# Tuning a minibinder against a putative pre-16S rRNA nuclease

Our target is a putative pre-16S rRNA nuclease from Alphaproteobacteria.

Target sequence: MPSAIVPLEELQPLLRYRQRLLGLDLGSKTIGLALSDVERRIATPFETIRRSKFRDDAARLAKLIADFDVGALVIGLPLNMDGSLGPRAQATRAFARNLASLFATLPSGPGITFWDERLSTAAVTRFLIEQDASRARRAAIIDKMAAAYILQGALDRLARLADPERLS

Starting binder: SEEEEEEKEALRKEVIRDLKFLQHLVRWLKKEVKDNPKAVRRLRRILRRAKRIIRRIKREGLKKKSLDDEKEVVKLYKEMVDIAAE

Every structure and binding change we discuss comes from a computer prediction of the interface, not from measurement.

## Round 1: H24R/W28F/K78R/V81I

We begin with H24R/W28F/K78R/V81I, which is predicted to weaken binding sharply. In the binder's first helix, H24 hydrogen-bonds to target T44 and the A43 backbone; the longer arginine bonds to target Q152 instead. The smaller ring at 28 loses target T44, R78 trades packing against target F127 for a salt bridge with E130, and the binder shifts. The starting design remains our reference, the best so far, on which we build.

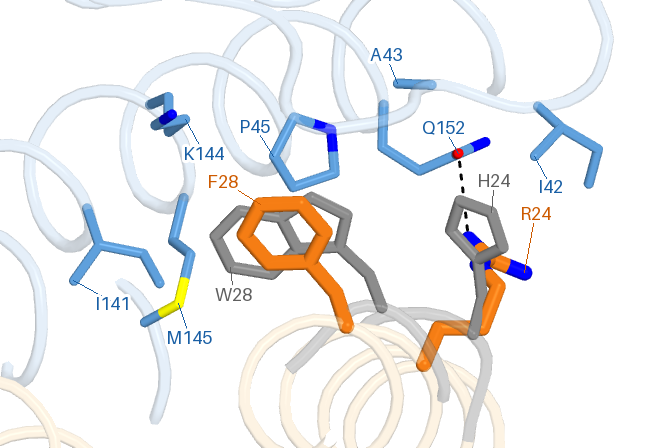
W28F and H24R near target I42, P45, M145 and Q152, with old side chains gray, new ones orange and target residues blue. The close-ups each come from a single predicted structure, whose polar contacts are dashed; the text counts only contacts that most of the models share.

## Round 2: F21V/A84N/A85M

F21V/A84N/A85M is expected to hurt badly. Binder F21 nestles among target I42, A148, Y149 and Q152, a patch valine is probably too small to cover. The variant cannot be placed reliably, however, so we have no new contacts to check.

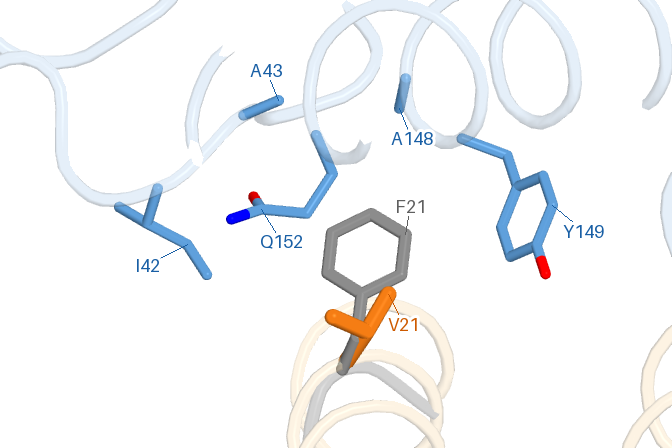
F21V, laid onto the reference pose, beside target I42, A148, Y149 and Q152.

## Round 3: R17G/H24F/W28M/A85E

With R17G/H24F/W28M/A85E, predicted binding weakens greatly, and no dependable arrangement emerges. Glycine cannot keep the salt bridge from binder R17 to target D156, and phenylalanine cannot supply histidine's hydrogen bonds. Either might contribute, as might losing the broad ring at 28.

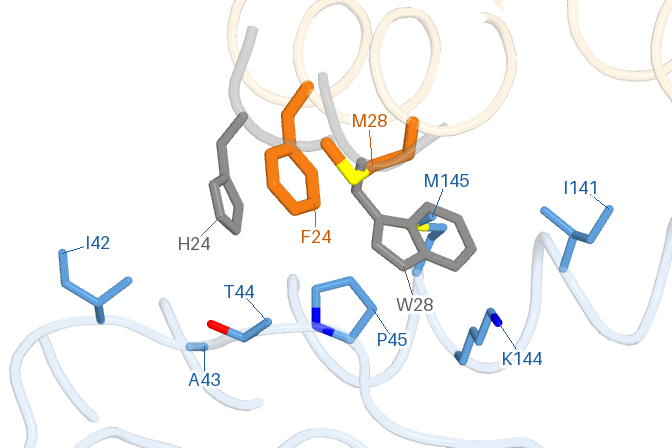
W28M and H24F with target I42, T44, P45 and M145.

## Round 4: K13R/D18L/H24F/N36Q

K13R/D18L/H24F/N36Q is predicted to weaken binding severely. Binder L18 rests against target Y149 and F24 covers target I42, A43 and T44, but the hydrogen bonds to target T121, A43 and T44 are gone. Nonpolar contact seems a poor exchange here.

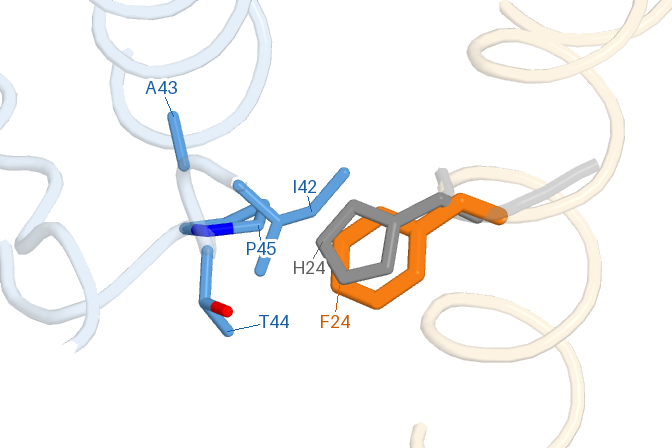
H24F beside target I42, A43, T44 and P45.

## Round 5: K13M/V81I/A84R

Next comes K13M/V81I/A84R, which is expected to hurt. In the third helix, I81 reaches more of the target than valine does, adding R138 and M145. Binder R84 meets target I141, while binder W28 loses it and V74 leaves target V124. The added bulk may displace existing packing.

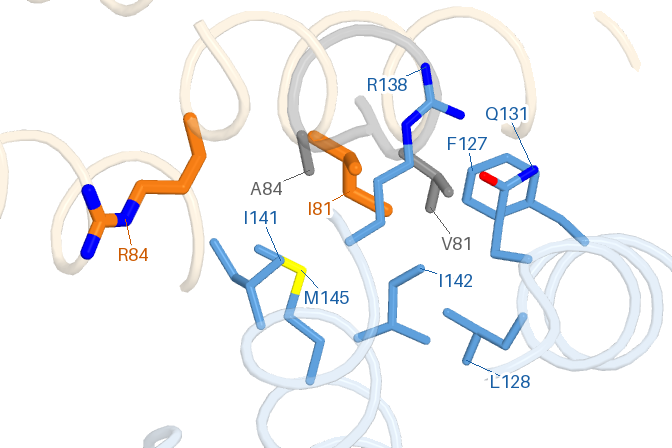
V81I and A84R among target F127, R138, I141, I142 and M145.

## Round 6: M80F/V81F/A84Q

For M80F/V81F/A84Q, the prediction is much weaker binding. In the reference, M80 lies against target M145, and V81 against target F127 and I142. Rigid rings may crowd this area, though the variant's placement is too uncertain to tell.

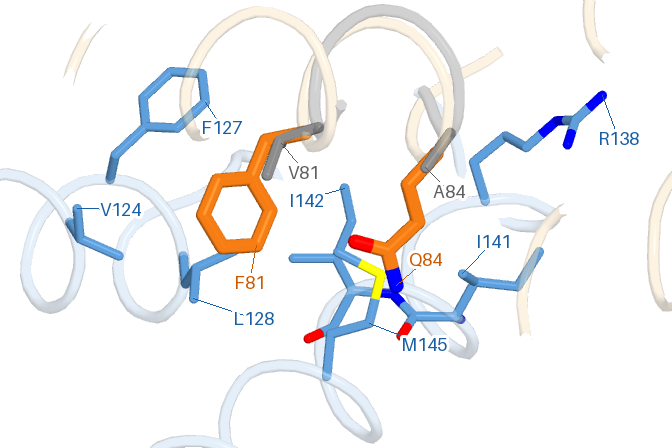
V81F and A84Q, overlaid on the reference pose, near target F127, I141, I142 and M145.

## Round 7: F21Q/V81Y/A84Y

F21Q/V81Y/A84Y is expected to hurt a great deal. Again we get no trustworthy complex. Polar glutamine may suit the patch around target I42 and A148 poorly, and the tyrosines demand room where the binder's third helix has small side chains.

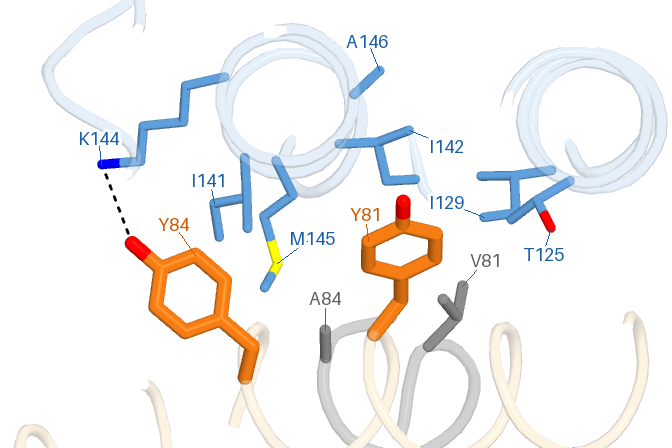
V81Y and A84Y with target T125, I129, I141 and M145.

## Round 8: F21P/M80F/A85K

Predicted binding falls steeply with F21P/M80F/A85K. Proline removes the ring facing target Y149 and tends to disrupt helices. That is a plausible cause, but without a credible bound structure, contacts cannot confirm it.

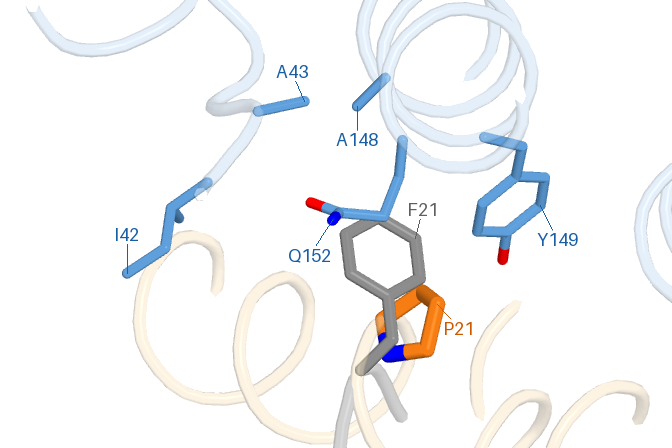
F21P beside target I42, A148, Y149 and Q152.

## Round 9: V33L/Y77F/D82Q

V33L/Y77F/D82Q is predicted to strengthen binding. Binder Y77 contacts target V124; without the hydroxyl, F77 settles against target T125, I129 and Y149, and binder L25 also gains Y149. This largely nonpolar surface may prefer the plainer ring. Positions 33 and 82 make no lasting target contact, though they could act indirectly. We carry all three replacements into the new reference.

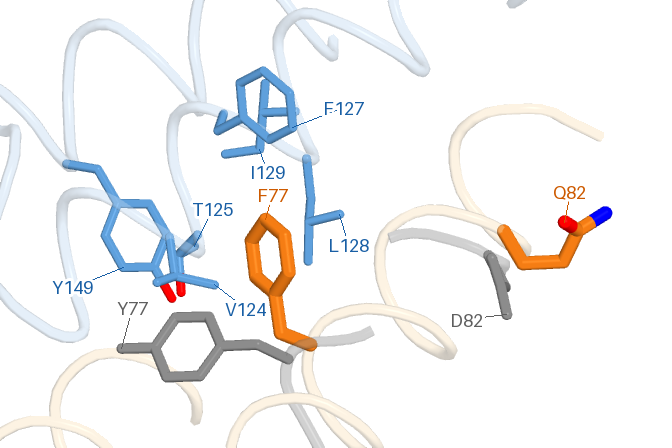
Y77F and D82Q with target V124, T125, I129 and Y149.

## Round 10: E14Y/F21A/A85M/E86D

E14Y/F21A/A85M/E86D is expected to hurt severely. Alanine at 21 no longer reaches target A148, the binder moves, and its H24 loses the hydrogen bonds to target A43 and T44. Binder M85 gains packing with target D132, R138 and I142, apparently too little to compensate.

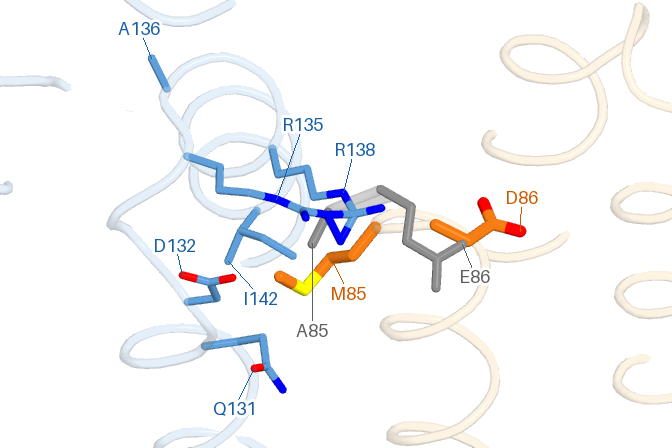
A85M and E86D near target D132, R135, R138 and I142.

## Round 11: D18N/L25Y/A85V

With D18N/L25Y/A85V, we expect far weaker binding. Binder Y25 adds target M145, A148 and a hydrogen bond to the Y149 backbone. Yet the binder repositions, its F21 leaving target A148 and its F77 leaving target T125, while N18 lacks the hydrogen bond to target T121. Tyrosine may be too large here.

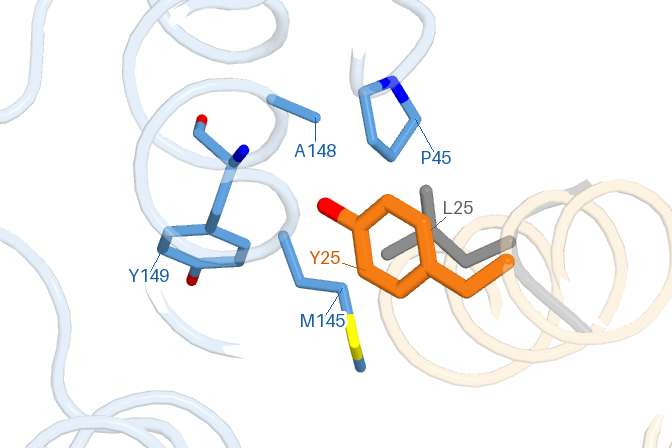
L25Y among target P45, M145, A148 and Y149.

## Round 12: F21L/L22K/L25M/A85G

F21L/L22K/L25M/A85G is predicted to weaken binding greatly. In a shifted complex, binder L21 keeps target Q152 but gives up A148 and Y149. Binder M25 touches both, while leaving target P45. I infer that hydrophobicity alone may not suffice at 21, although the other replacements cloud the comparison.

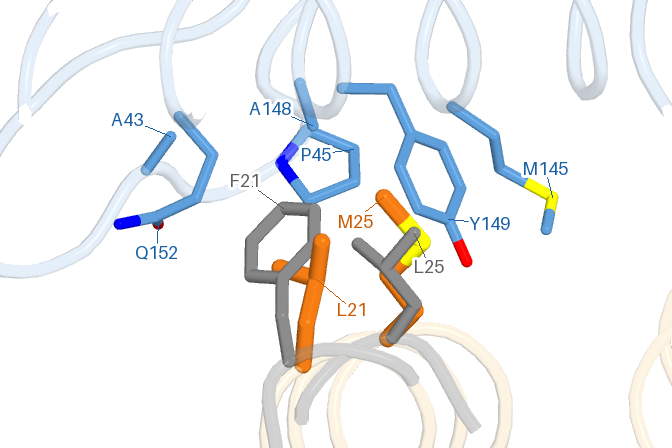
F21L and L25M with target P45, A148, Y149 and Q152.

## Round 13: E14T/H24Y/L25F/K78F

A large loss of binding is predicted for E14T/H24Y/L25F/K78F. The reference uses H24 to hydrogen-bond with the target's strand, and L25 to pack against target P45 and Y149. Bulkier rings may not fit, but no reliable complex is available to inspect.

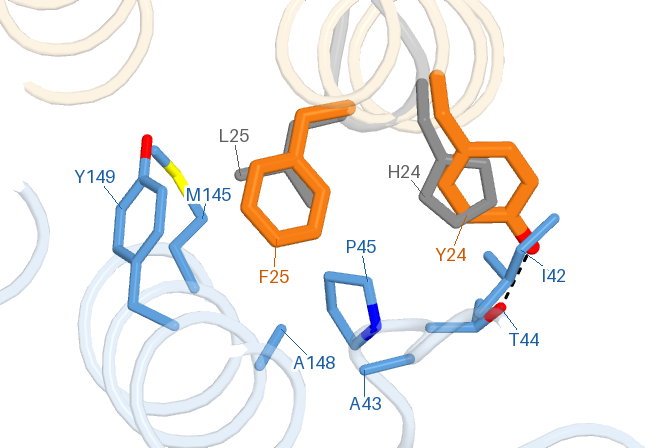
L25F and H24Y near target A43, T44, P45 and Y149.

## Round 14: L22A/F77Y/K78Y/E86N

L22A/F77Y/K78Y/E86N is expected to hurt. With its hydroxyl restored, binder residue 77 keeps target T125 and Y149 but loses I129. That fits a nonpolar preference, although position 78 also loses its packing against target L128.

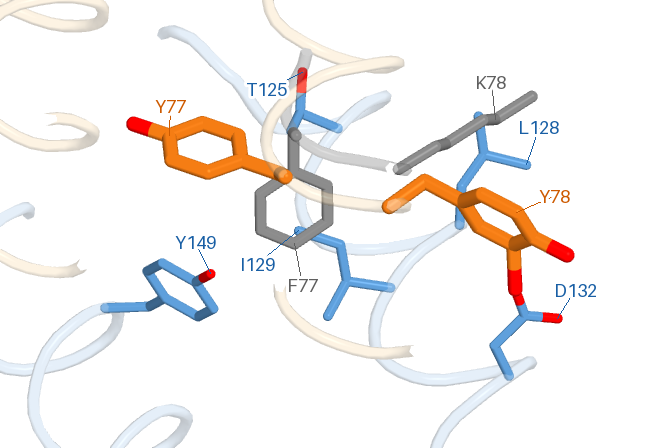
F77Y and K78Y beside target T125, L128, I129 and Y149.

## Round 15: V15I/D18R/N36D/E86D

V15I/D18R/N36D/E86D is expected to help. In a binder loop, N36 has no stable partner, whereas negatively charged D36 forms a salt bridge with target R138. That arginine also gains a hydrogen bond to the binder's I83 backbone, and binder D86 only grazes it. Binder R18 still packs against target T121, without the former hydrogen bond, and I15 stays off the interface. Engaging target R138 may explain the gain. All four replacements join the reference.

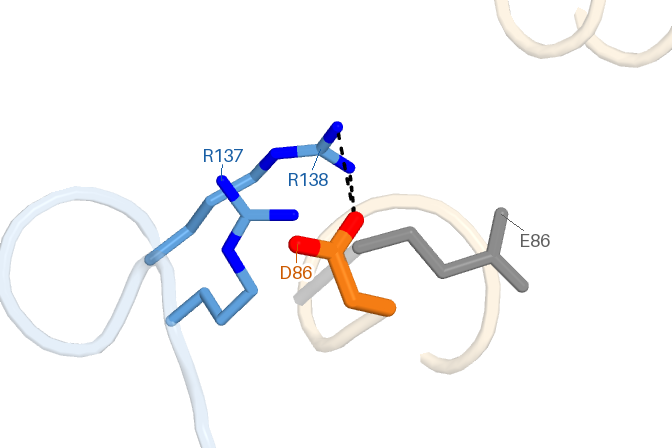
E86D near target R137 and R138.

## Round 16: R18L/L22Q/E32T

Predicted binding weakens with R18L/L22Q/E32T. The shorter leucine at 18 merely brushes target T121, and position 22 remains at the fringe of target Y149. Binder T32 gains packing against target I141, seemingly not enough to offset the other changes.

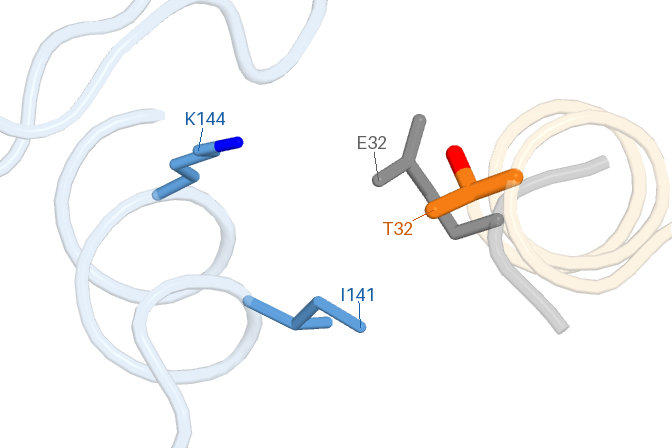
E32T beside target I141 and K144.

## Round 17: W28F/L67I/F77L

W28F/L67I/F77L is predicted to leave binding about the same. Binder F28 keeps target P45 and M145 while dropping I141 and K144; binder L77 keeps target Y149 while dropping V124 and L128. Position 67 stays out of contact. Smaller hydrophobic groups seem adequate in this combination, but we keep the reference.

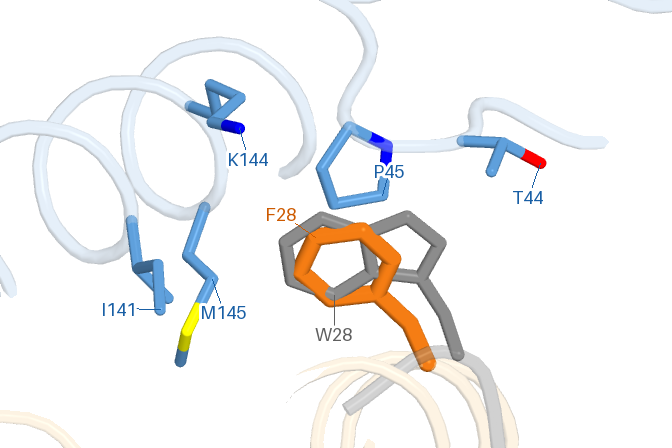
W28F with target P45, I141, K144 and M145.

## Round 18: K13R/L25M/K78R/M80K

K13R/L25M/K78R/M80K is predicted to weaken binding. Binder M25 adds target M145 and A148, R78 reaches target L128, and K80 keeps target M145 while hydrogen-bonding to Y149. These gains do not explain the result; partly burying lysine's charge is one possible cost.

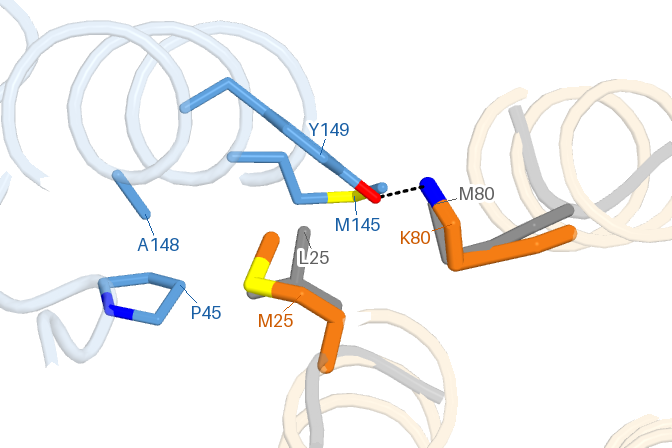
L25M and M80K among target P45, M145, A148 and Y149.

## What this target wants

Our best design overall is the reference from round 15, carrying V15I/D18R/V33L/N36D/Y77F/D82Q/E86D. It is predicted to bind more strongly than the start, with a confidently modelled interface.

Final sequence: SEEEEEEKEALRKEIIRRLKFLQHLVRWLKKELKDDPKAVRRLRRILRRAKRIIRRIKREGLKKKSLDDEKEVVKLFKEMVQIAAD

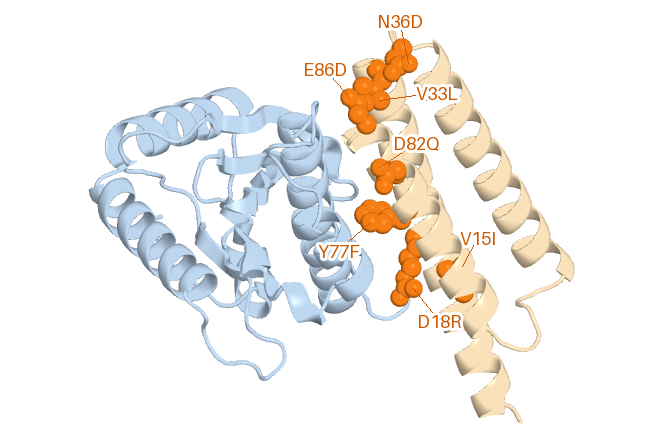
The final complex, with the target pale blue, the binder pale orange and side chains that differ from the start as orange spheres.

So what do the predictions favor? Replacements always come in groups here, so each preference is an inference. On the binder's first helix, they favor F21 against target I42, A148, Y149 and Q152, and H24 hydrogen-bonding to target A43 and T44. Alongside belong a leucine at 25 and an aromatic ring at 28, over target P45 and M145. Binder R17 pairs with target D156, and R18 leans on target T121.

On the third helix, they favor nonpolar side chains: phenylalanine or leucine at 77 against target Y149, methionine at 80 against target M145, and compact valine at 81 against target F127. In the loop, an acidic residue at 36 appears to suit target R138.

The predictions argue against shrinking binder F21, giving up the hydrogen bonds of H24, enlarging 25, 81 or 84, and putting a ring or charge at 80. Extra contacts alone do not promise stronger predicted binding, especially when established ones are displaced.